# Fitting a helical minibinder to a corrinoid protein domain

A protein surface that mixes oily and charged side chains poses a chemical problem: a binder gains by shielding nonpolar groups from water, but pays for any charge it buries without a partner. The surface here belongs to the B12-binding N-terminal domain of monomethylamine corrinoid protein 1 from Methanosarcina mazei.

Target sequence: MANQEIFDKLTNAIVTQDIAGCAKLTQEALDAGISPLDIITKGLSPGMKIIGDKFEAAEIFLPQIMMSGKAMSSAMEILTPELEKTKVEGE

Starting minibinder, 71 residues: MTDEEKARAWFTRANRLLLKRIGQLASAVDNHRSHREVQQALDNVKAAKKEFNDALDNLEYVTEKLAREAQ

Structure prediction before any mutation:
């Protein structure tokens, strides 16, 4: 399965404020063997950049920022321990 | 600035910082930096994540306070 599809779904979950979906997709990506860093940099961060840019352009409202932030926070709580396990060096 | 405006500004700054620190971690890994450099970049992400979560908590608090006052 192409990793780009799951990255696009993660980005969309952030942009559409799908908190539970974002967490579920994050876990699915980990289960599929995608690195935690790739999940963040290719899926989650682009979504938060989109939302941040829209906020600067006055295109989104407070509830949208808050809910996208919650989606990102939920995914990062899953991924941060995994980053510590897989930071290239290991033992 | 109103509490709402302050909370939005803080969240915006925290979000930008988090994304910046994530990019720096990715660069350190992609460029095969030393264990110390990669660990420092990861620590910086963890610190930015904490501030992001604090800013988000404050945004939620202010949002809930405003909703209660409108009732």
């Amino acid at each position: 399965m192409a990793n780009q599809e799951i990255f696009d779904k993660l980005t969309n979950a952030i942009v559409t404020q799908d908190i539970a979906g974002c967490a579920k997709l994050t876990q699915e990506a980990l289960d599929a063997g995608i690195s935690p860093l790739d999940i963040i940099t290719k899926g989650l961060s682009p979504g938060m950049k989109i939302i941040g840019d829209k906020f600067e352009a006055a295109e989104i409202f407070l509830p949208q920022i808050m809910m996208s932030g919650k989606a990102m926070s939920s995914a990062m709580e899953i991924l941060t321990p995994e980053l510590e396990k897989t930071k290239v060096e290991g033992e | 600035m109103t509490d709402e405006e302050k909370a939005r500004a803080w969240f915006t700054r925290a979000n930008r910082l988090l994304l910046k620190r994530i990019g720096q971690l990715a660069s350190a890994v992609d460029n095969h930096r030393s264990h110390r450099e990669v660990q420092q970049a990861l620590d910086n992400v963890k610190a930015a994540k904490k501030e992001f979560n604090d800013a988000l908590d404050n945004l939620e608090y202010v949002t809930e306070k405003l909703a209660r006052e409108a009732q």

All structures here are computed, so every effect on binding is a prediction rather than a measurement. Mutations are always in the binder, and each mutant is compared with the parent, the best design up to that point.

## 1. V45→K

Problem: V45, on the binder's second helix, only grazes target M76. What happens with lysine in its place?

Solution: Computed binding goes down, and the parent is kept. The mutant cannot be placed reliably on the target, but a plausible cost is bringing a charge against a nonpolar patch.

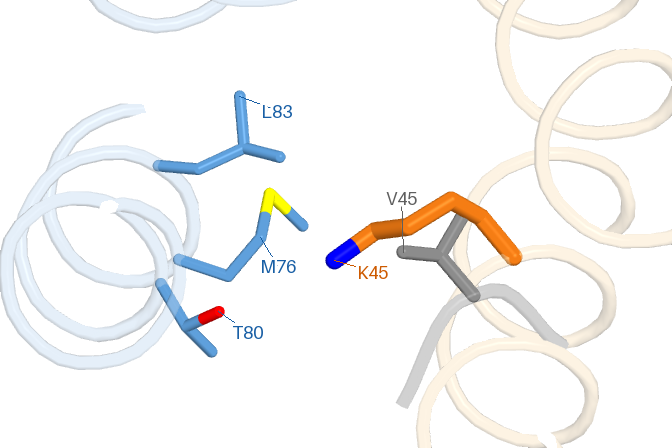
V45→K, with the old side chain in gray, the new one in orange, and target M76, T80 and L83 in blue. Only one of the repeated predictions is pictured each time, with dashes for its possible hydrogen bonds; only those that persist from model to model count as bonds in the text.

## 2. A26→V

Problem: A26, on the binder's first helix, rests against target L37. How does the larger valine fare?

Solution: The calculation disfavors it, so alanine stays. No trustworthy complex emerges to show why. Valine branches close to the backbone, which may suit this helical position poorly.

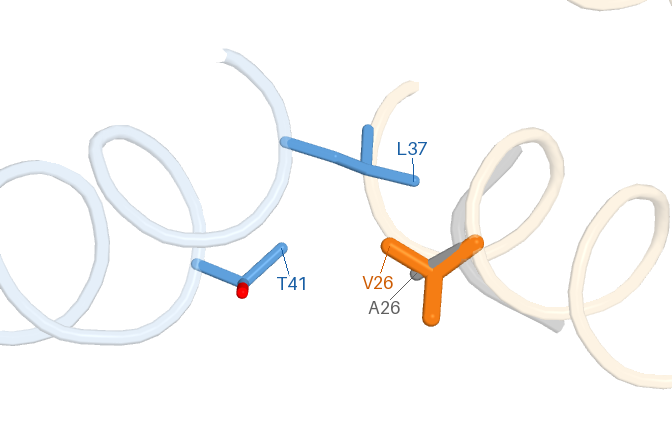
A26→V beside target L37 and T41.

## 3. L56→Q

Problem: Binder L56 lies across target M66, G69 and K70. What does glutamine, similar in size but polar, do here?

Solution: It is predicted to be damaging and is dropped. The binding geometry becomes uncertain. Leucine probably covers the shallow spot at the target's glycine, where an amide would lose water without gaining good partners.

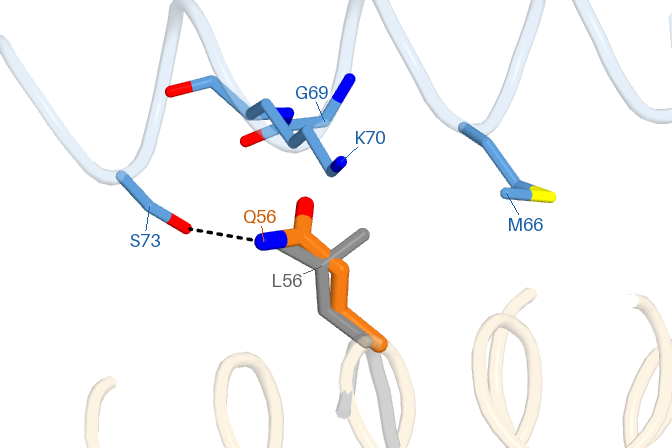
L56→Q with target M66, G69, K70 and S73.

## 4. R16→A

Problem: Binder R16 forms a salt bridge with target E56. What follows from trimming it to alanine?

Solution: Computed binding is about the same, and the parent stands. Alanine makes no lasting target contact, suggesting that the bridge adds little, as is common when water competes for both charges.

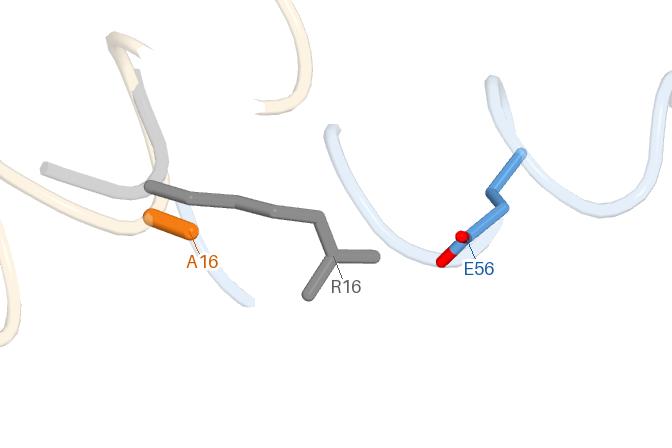
R16→A opposite target E56.

## 5. E4→R + F52→P

Problem: Binder E4 touches target L62, while binder F52 sits among target M48, G69, M72 and S73. How do arginine and proline perform together?

Solution: The pair is computed to be unfavorable and is set aside, with no dependable bound arrangement. Proline is the likelier culprit, since it removes an aromatic ring and interrupts helical hydrogen bonding, but neither mutation is tested alone.

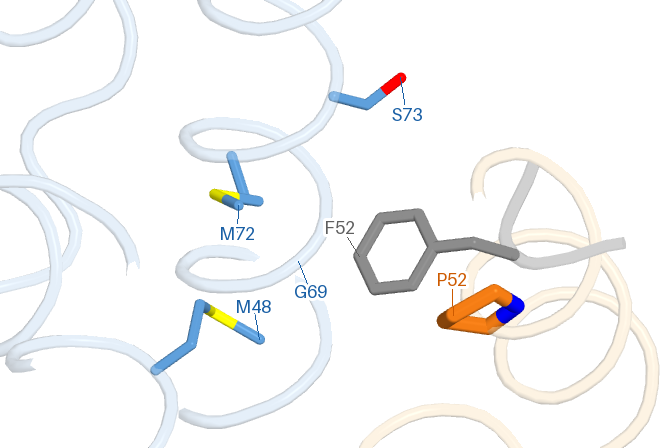
F52→P among target M48, G69, M72 and S73.

## 6. R8→S + V45→A

Problem: Binder R8 leans on target F55 and L62, and binder V45 brushes target M76. What if both shrink?

Solution: The changes are predicted to be tolerated, with no gain to carry forward. Serine still touches target F55, while alanine has no steady contact. Neither original side chain seems essential.

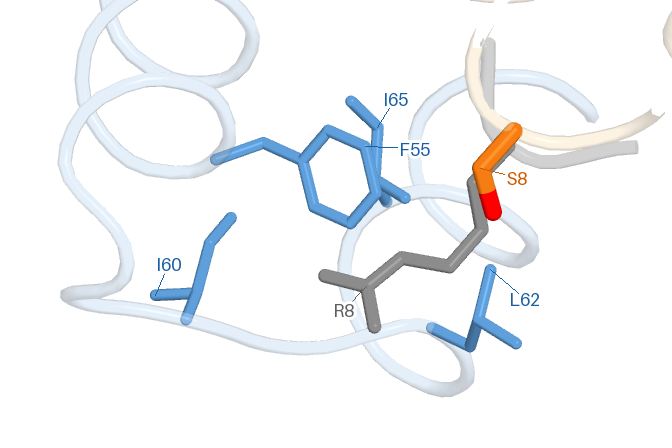
R8→S near target F55, I60, L62 and I65.

## 7. T63→F

Problem: T63, late in the binder's second helix, touches target M66. What does an aromatic ring do there?

Solution: Computed binding goes up sharply, and this mutant becomes the parent. Phenylalanine contacts target P63 as well as M66. Its broad face probably covers this nonpolar patch more fully than the small, partly polar threonine can.

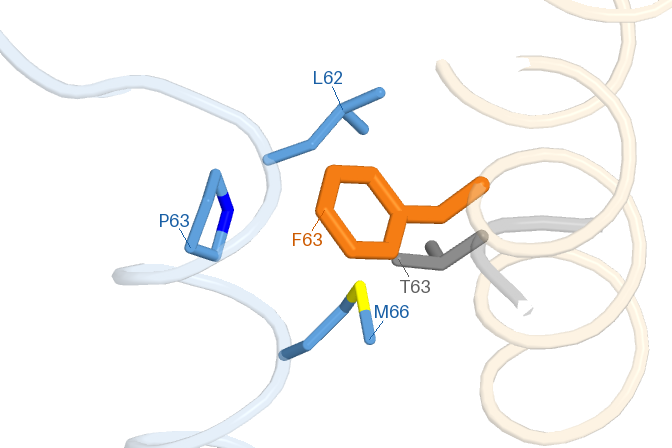
T63→F beside target L62, P63 and M66.

## 8. F11→A

Problem: F11, on the binder's first helix, meets target M48 and I65. How does alanine compare?

Solution: It is strongly disfavored by the calculation, so phenylalanine remains. Alanine makes no steady contact, and the second helix suffers too: binder F52 loses target M72, and binder L56 and E60 lose their packing and salt bridge, respectively, with target K70. The ring appears to help seat both helices.

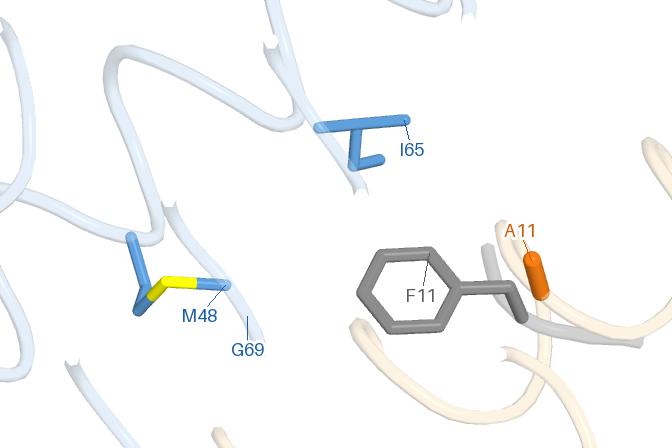
F11→A with target M48, I65 and G69.

## 9. A26→M + Q39→Y

Problem: Binder A26 touches target L37, and binder Q39 lies against target K87 and hydrogen-bonds to it. What comes of enlarging both?

Solution: Computed binding falls steeply, and the pair is discarded. Methionine adds contact with target T41, tyrosine stays against target K87 without the hydrogen bond, and binder K46 loses target T80. The added bulk may shift the helices, though the blame cannot be assigned to either mutation.

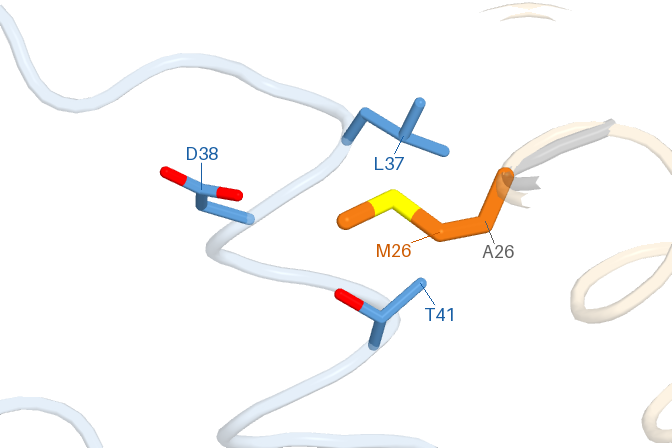
A26→M near target L37, D38 and T41.

## 10. E4→D

Problem: Binder E4 rests on target L62. Does it matter if the acid is one carbon shorter?

Solution: The calculation finds little difference, and the parent is retained. Aspartate only skims that leucine, so the original contact probably contributes little.

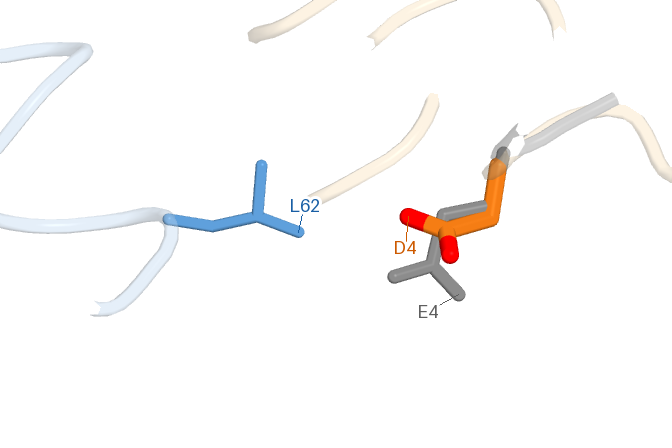
E4→D beside target L62.

## 11. N53→D

Problem: N53, on the binder's second helix, hydrogen-bonds to target S73. What is the effect of turning its amide into an acid?

Solution: The mutation is predicted to be highly advantageous and joins F63 in the new parent. Aspartate keeps the hydrogen bond, and binder K49 now lies against target S73. Yet binder D53 sits near the like charge of target E77, as binder D43 now does near target E84. Aspartate might help position K49, one helical turn away, but the contacts do not explain so large a gain.

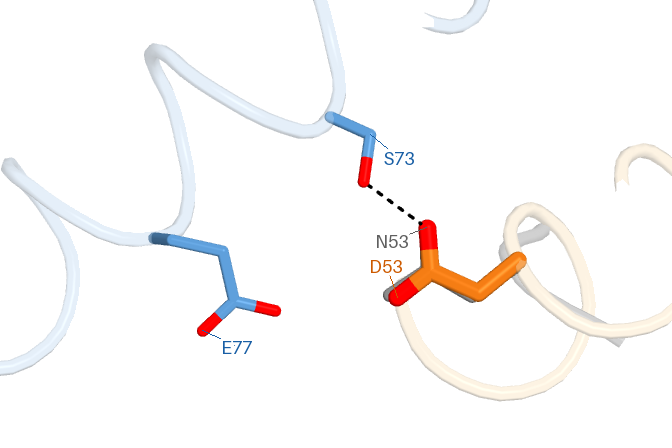
N53→D with target S73 and E77.

## 12. R8→Y + K49→H

Problem: Binder R8 touches target F55. Binder K49 runs along target S73, M76 and E77, forming a salt bridge with the last. How do two ring-bearing replacements fare?

Solution: They are computed to be very unfavorable and are not kept. Tyrosine adds target L62, histidine hydrogen-bonds to target S73 but lacks the salt bridge, and binder T12 loses target E56. The rigid rings may fit poorly, although their separate effects are unknown.

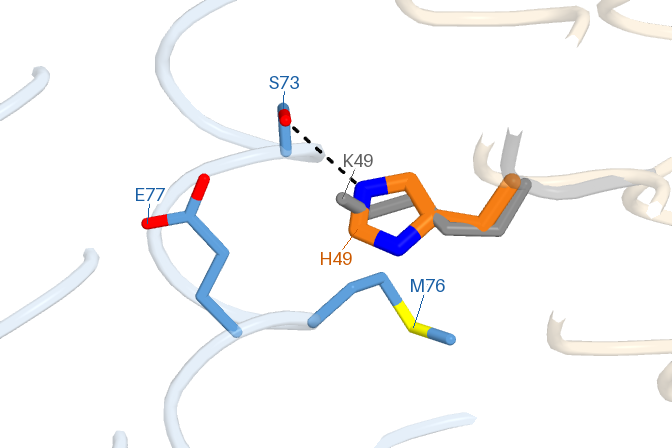
K49→H near target S73, M76 and E77.

## 13. K46→I

Problem: Binder K46 touches target T80 and forms a salt bridge with target E84. What does a nonpolar isoleucine change?

Solution: Computed binding holds roughly level, so lysine stays. Isoleucine lies against target E84. Binder H35 and K49 lose contact with target G90 and S73, respectively, while binder D43 is no longer close to the like-charged E84. These changes may be minor or may offset each other.

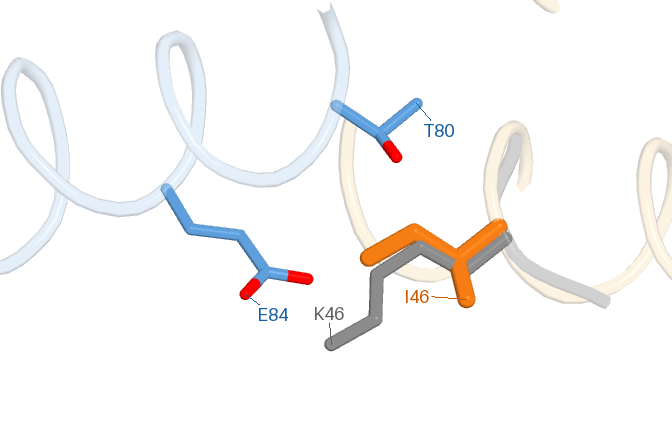
K46→I beside target T80 and E84.

## 14. V38→I + Q39→R

Problem: In this parent, V38 has no steady target contact and Q39 just reaches target E84. What do isoleucine and arginine bring?

Solution: The pair is predicted to be neutral and is left behind. Isoleucine grazes target K87, arginine grazes target E84 and V88, and binder D43 is no longer near E84. Such glancing contacts probably bury too little surface to matter.

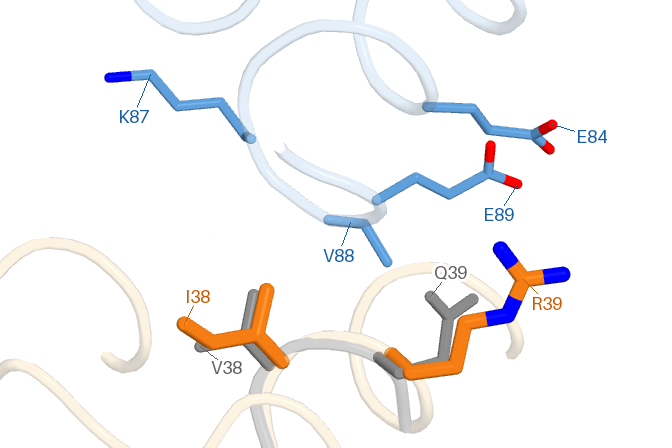
V38→I + Q39→R near target E84, K87, V88 and E89.

## 15. A26→K + L59→V

Problem: Binder A26 contacts target L37, while binder L59 lightly touches target L62, I65 and M66. What happens when the first grows and the second shrinks?

Solution: The calculation favors this mutant, which becomes the parent. Lysine lies along target L37 and T41 and forms a salt bridge with target D38. Valine settles onto target L62 and M66, and binder V62 also reaches target L62, though binder H35 loses target G90. The charge pair, the closer packing or both could be responsible.

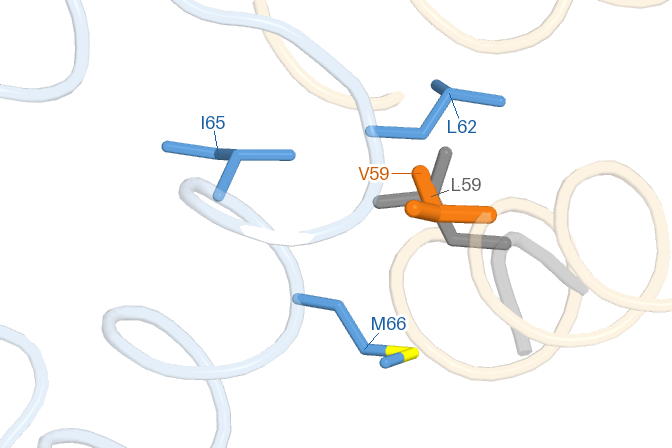
L59→V with target L62, I65 and M66.

## 16. V29→W

Problem: V29, on the binder's first helix, touches target L37. How does the much larger tryptophan behave?

Solution: Computed binding hardly moves, and valine is retained. Tryptophan keeps the contact and also reaches target T86, suggesting room for bulk but little reward for it.

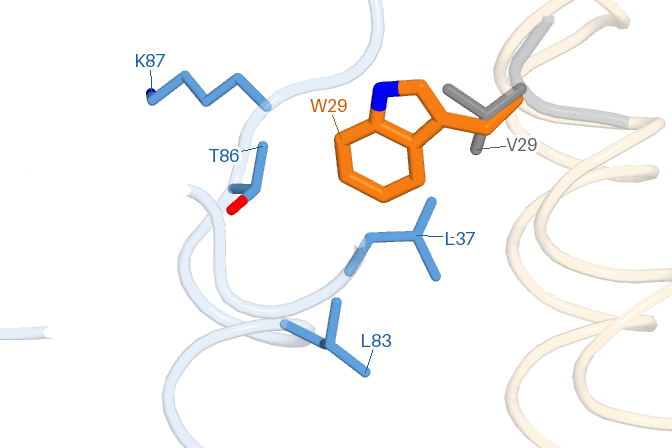
V29→W among target L37, L83, T86 and K87.

## 17. L25→K

Problem: Binder L25 also lies against target L37. What does a charged side chain do here?

Solution: Lysine is predicted to be tolerated, without displacing the parent. It maintains the contact, presumably through its hydrocarbon stem while the charged tip stays in water.

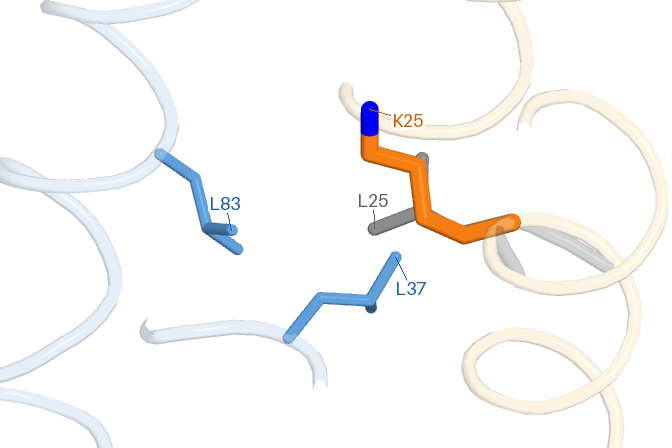
L25→K beside target L37 and L83.

## 18. A9→E + R16→K

Problem: Binder A9 has no lasting contact with the target, and binder R16 pairs with target E56. What results from adding an acid and exchanging one base for another?

Solution: Predicted binding is essentially unchanged, and the parent stays. Glutamate finds no steady target partner and lysine preserves the salt bridge, so the target probably meets much the same chemistry.

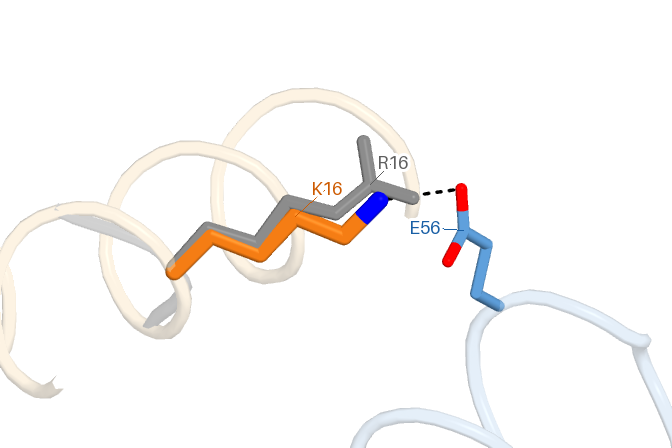
R16→K opposite target E56.

## 19. K26→A + K49→L

Problem: Binder K26 touches target L37 and T41 and pairs with target D38. Binder K49 hydrogen-bonds to target S73, lies on target M76 and pairs with target E77. What if both lysines become nonpolar?

Solution: Computed binding stays about the same, and the parent keeps its lysines. Alanine retains only target L37 and leucine only target M76, while binder D53 is no longer close to target E77. Reduced repulsion may offset the lost bridges. The result also hints that L59→V matters in mutant 15, without isolating it.

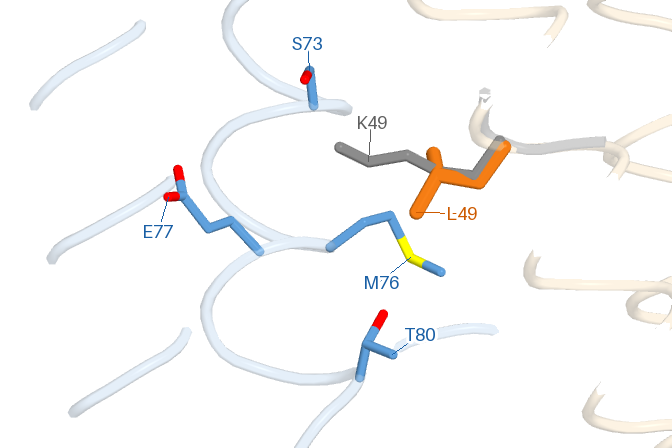
K49→L with target S73, M76, E77 and T80.

## The best design and its lessons

The best design overall is mutant 15, which carries A26→K + N53→D + L59→V + T63→F. It is predicted to bind far better than the start, and its interface is modelled with confidence.

Final sequence: MTDEEKARAWFTRANRLLLKRIGQLKSAVDNHRSHREVQQALDNVKAAKKEFDDALDNVEYVFEKLAREAQ

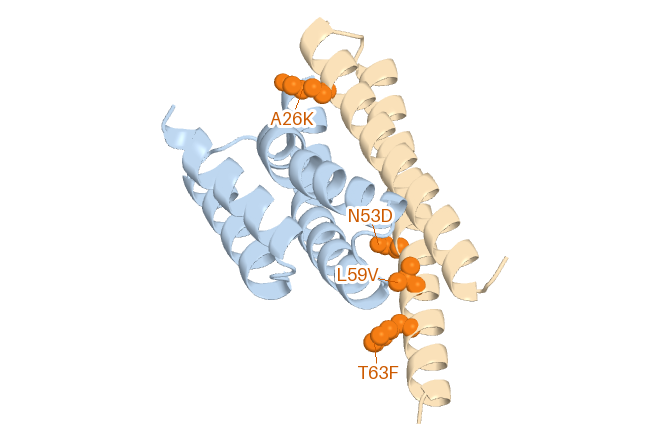
The final complex, with the target in pale blue, the binder in pale orange, and side chains that differ from the start as orange spheres.

The predictions favor a nonpolar binder face over target M48, L62, P63, I65 and M66. The clearest evidence is for phenylalanine at binder positions 11 and 63, followed by leucine at 56. Binder F52 and V59 belong to the same face, though their support comes from contacts and paired mutations. Beside this core, aspartate at binder position 53, hydrogen-bonded to target S73, is strongly preferred to asparagine despite a nearby target acid.

Individual salt bridges appear to matter less: those from binder positions 16, 26, 46 and 49 are each absent in a mutant with little computed change. Binder positions 4, 25 and 29 also accept the replacements tried.

The predictions argue against removing the ring at binder position 11, or placing glutamine at 56, lysine at 45 or valine at 26. They also disfavor the combinations E4→R + F52→P, A26→M + Q39→Y and R8→Y + K49→H. Overall, they favor intact helices that hold aromatic side chains against the target's nonpolar patch, with more freedom in the surrounding charges.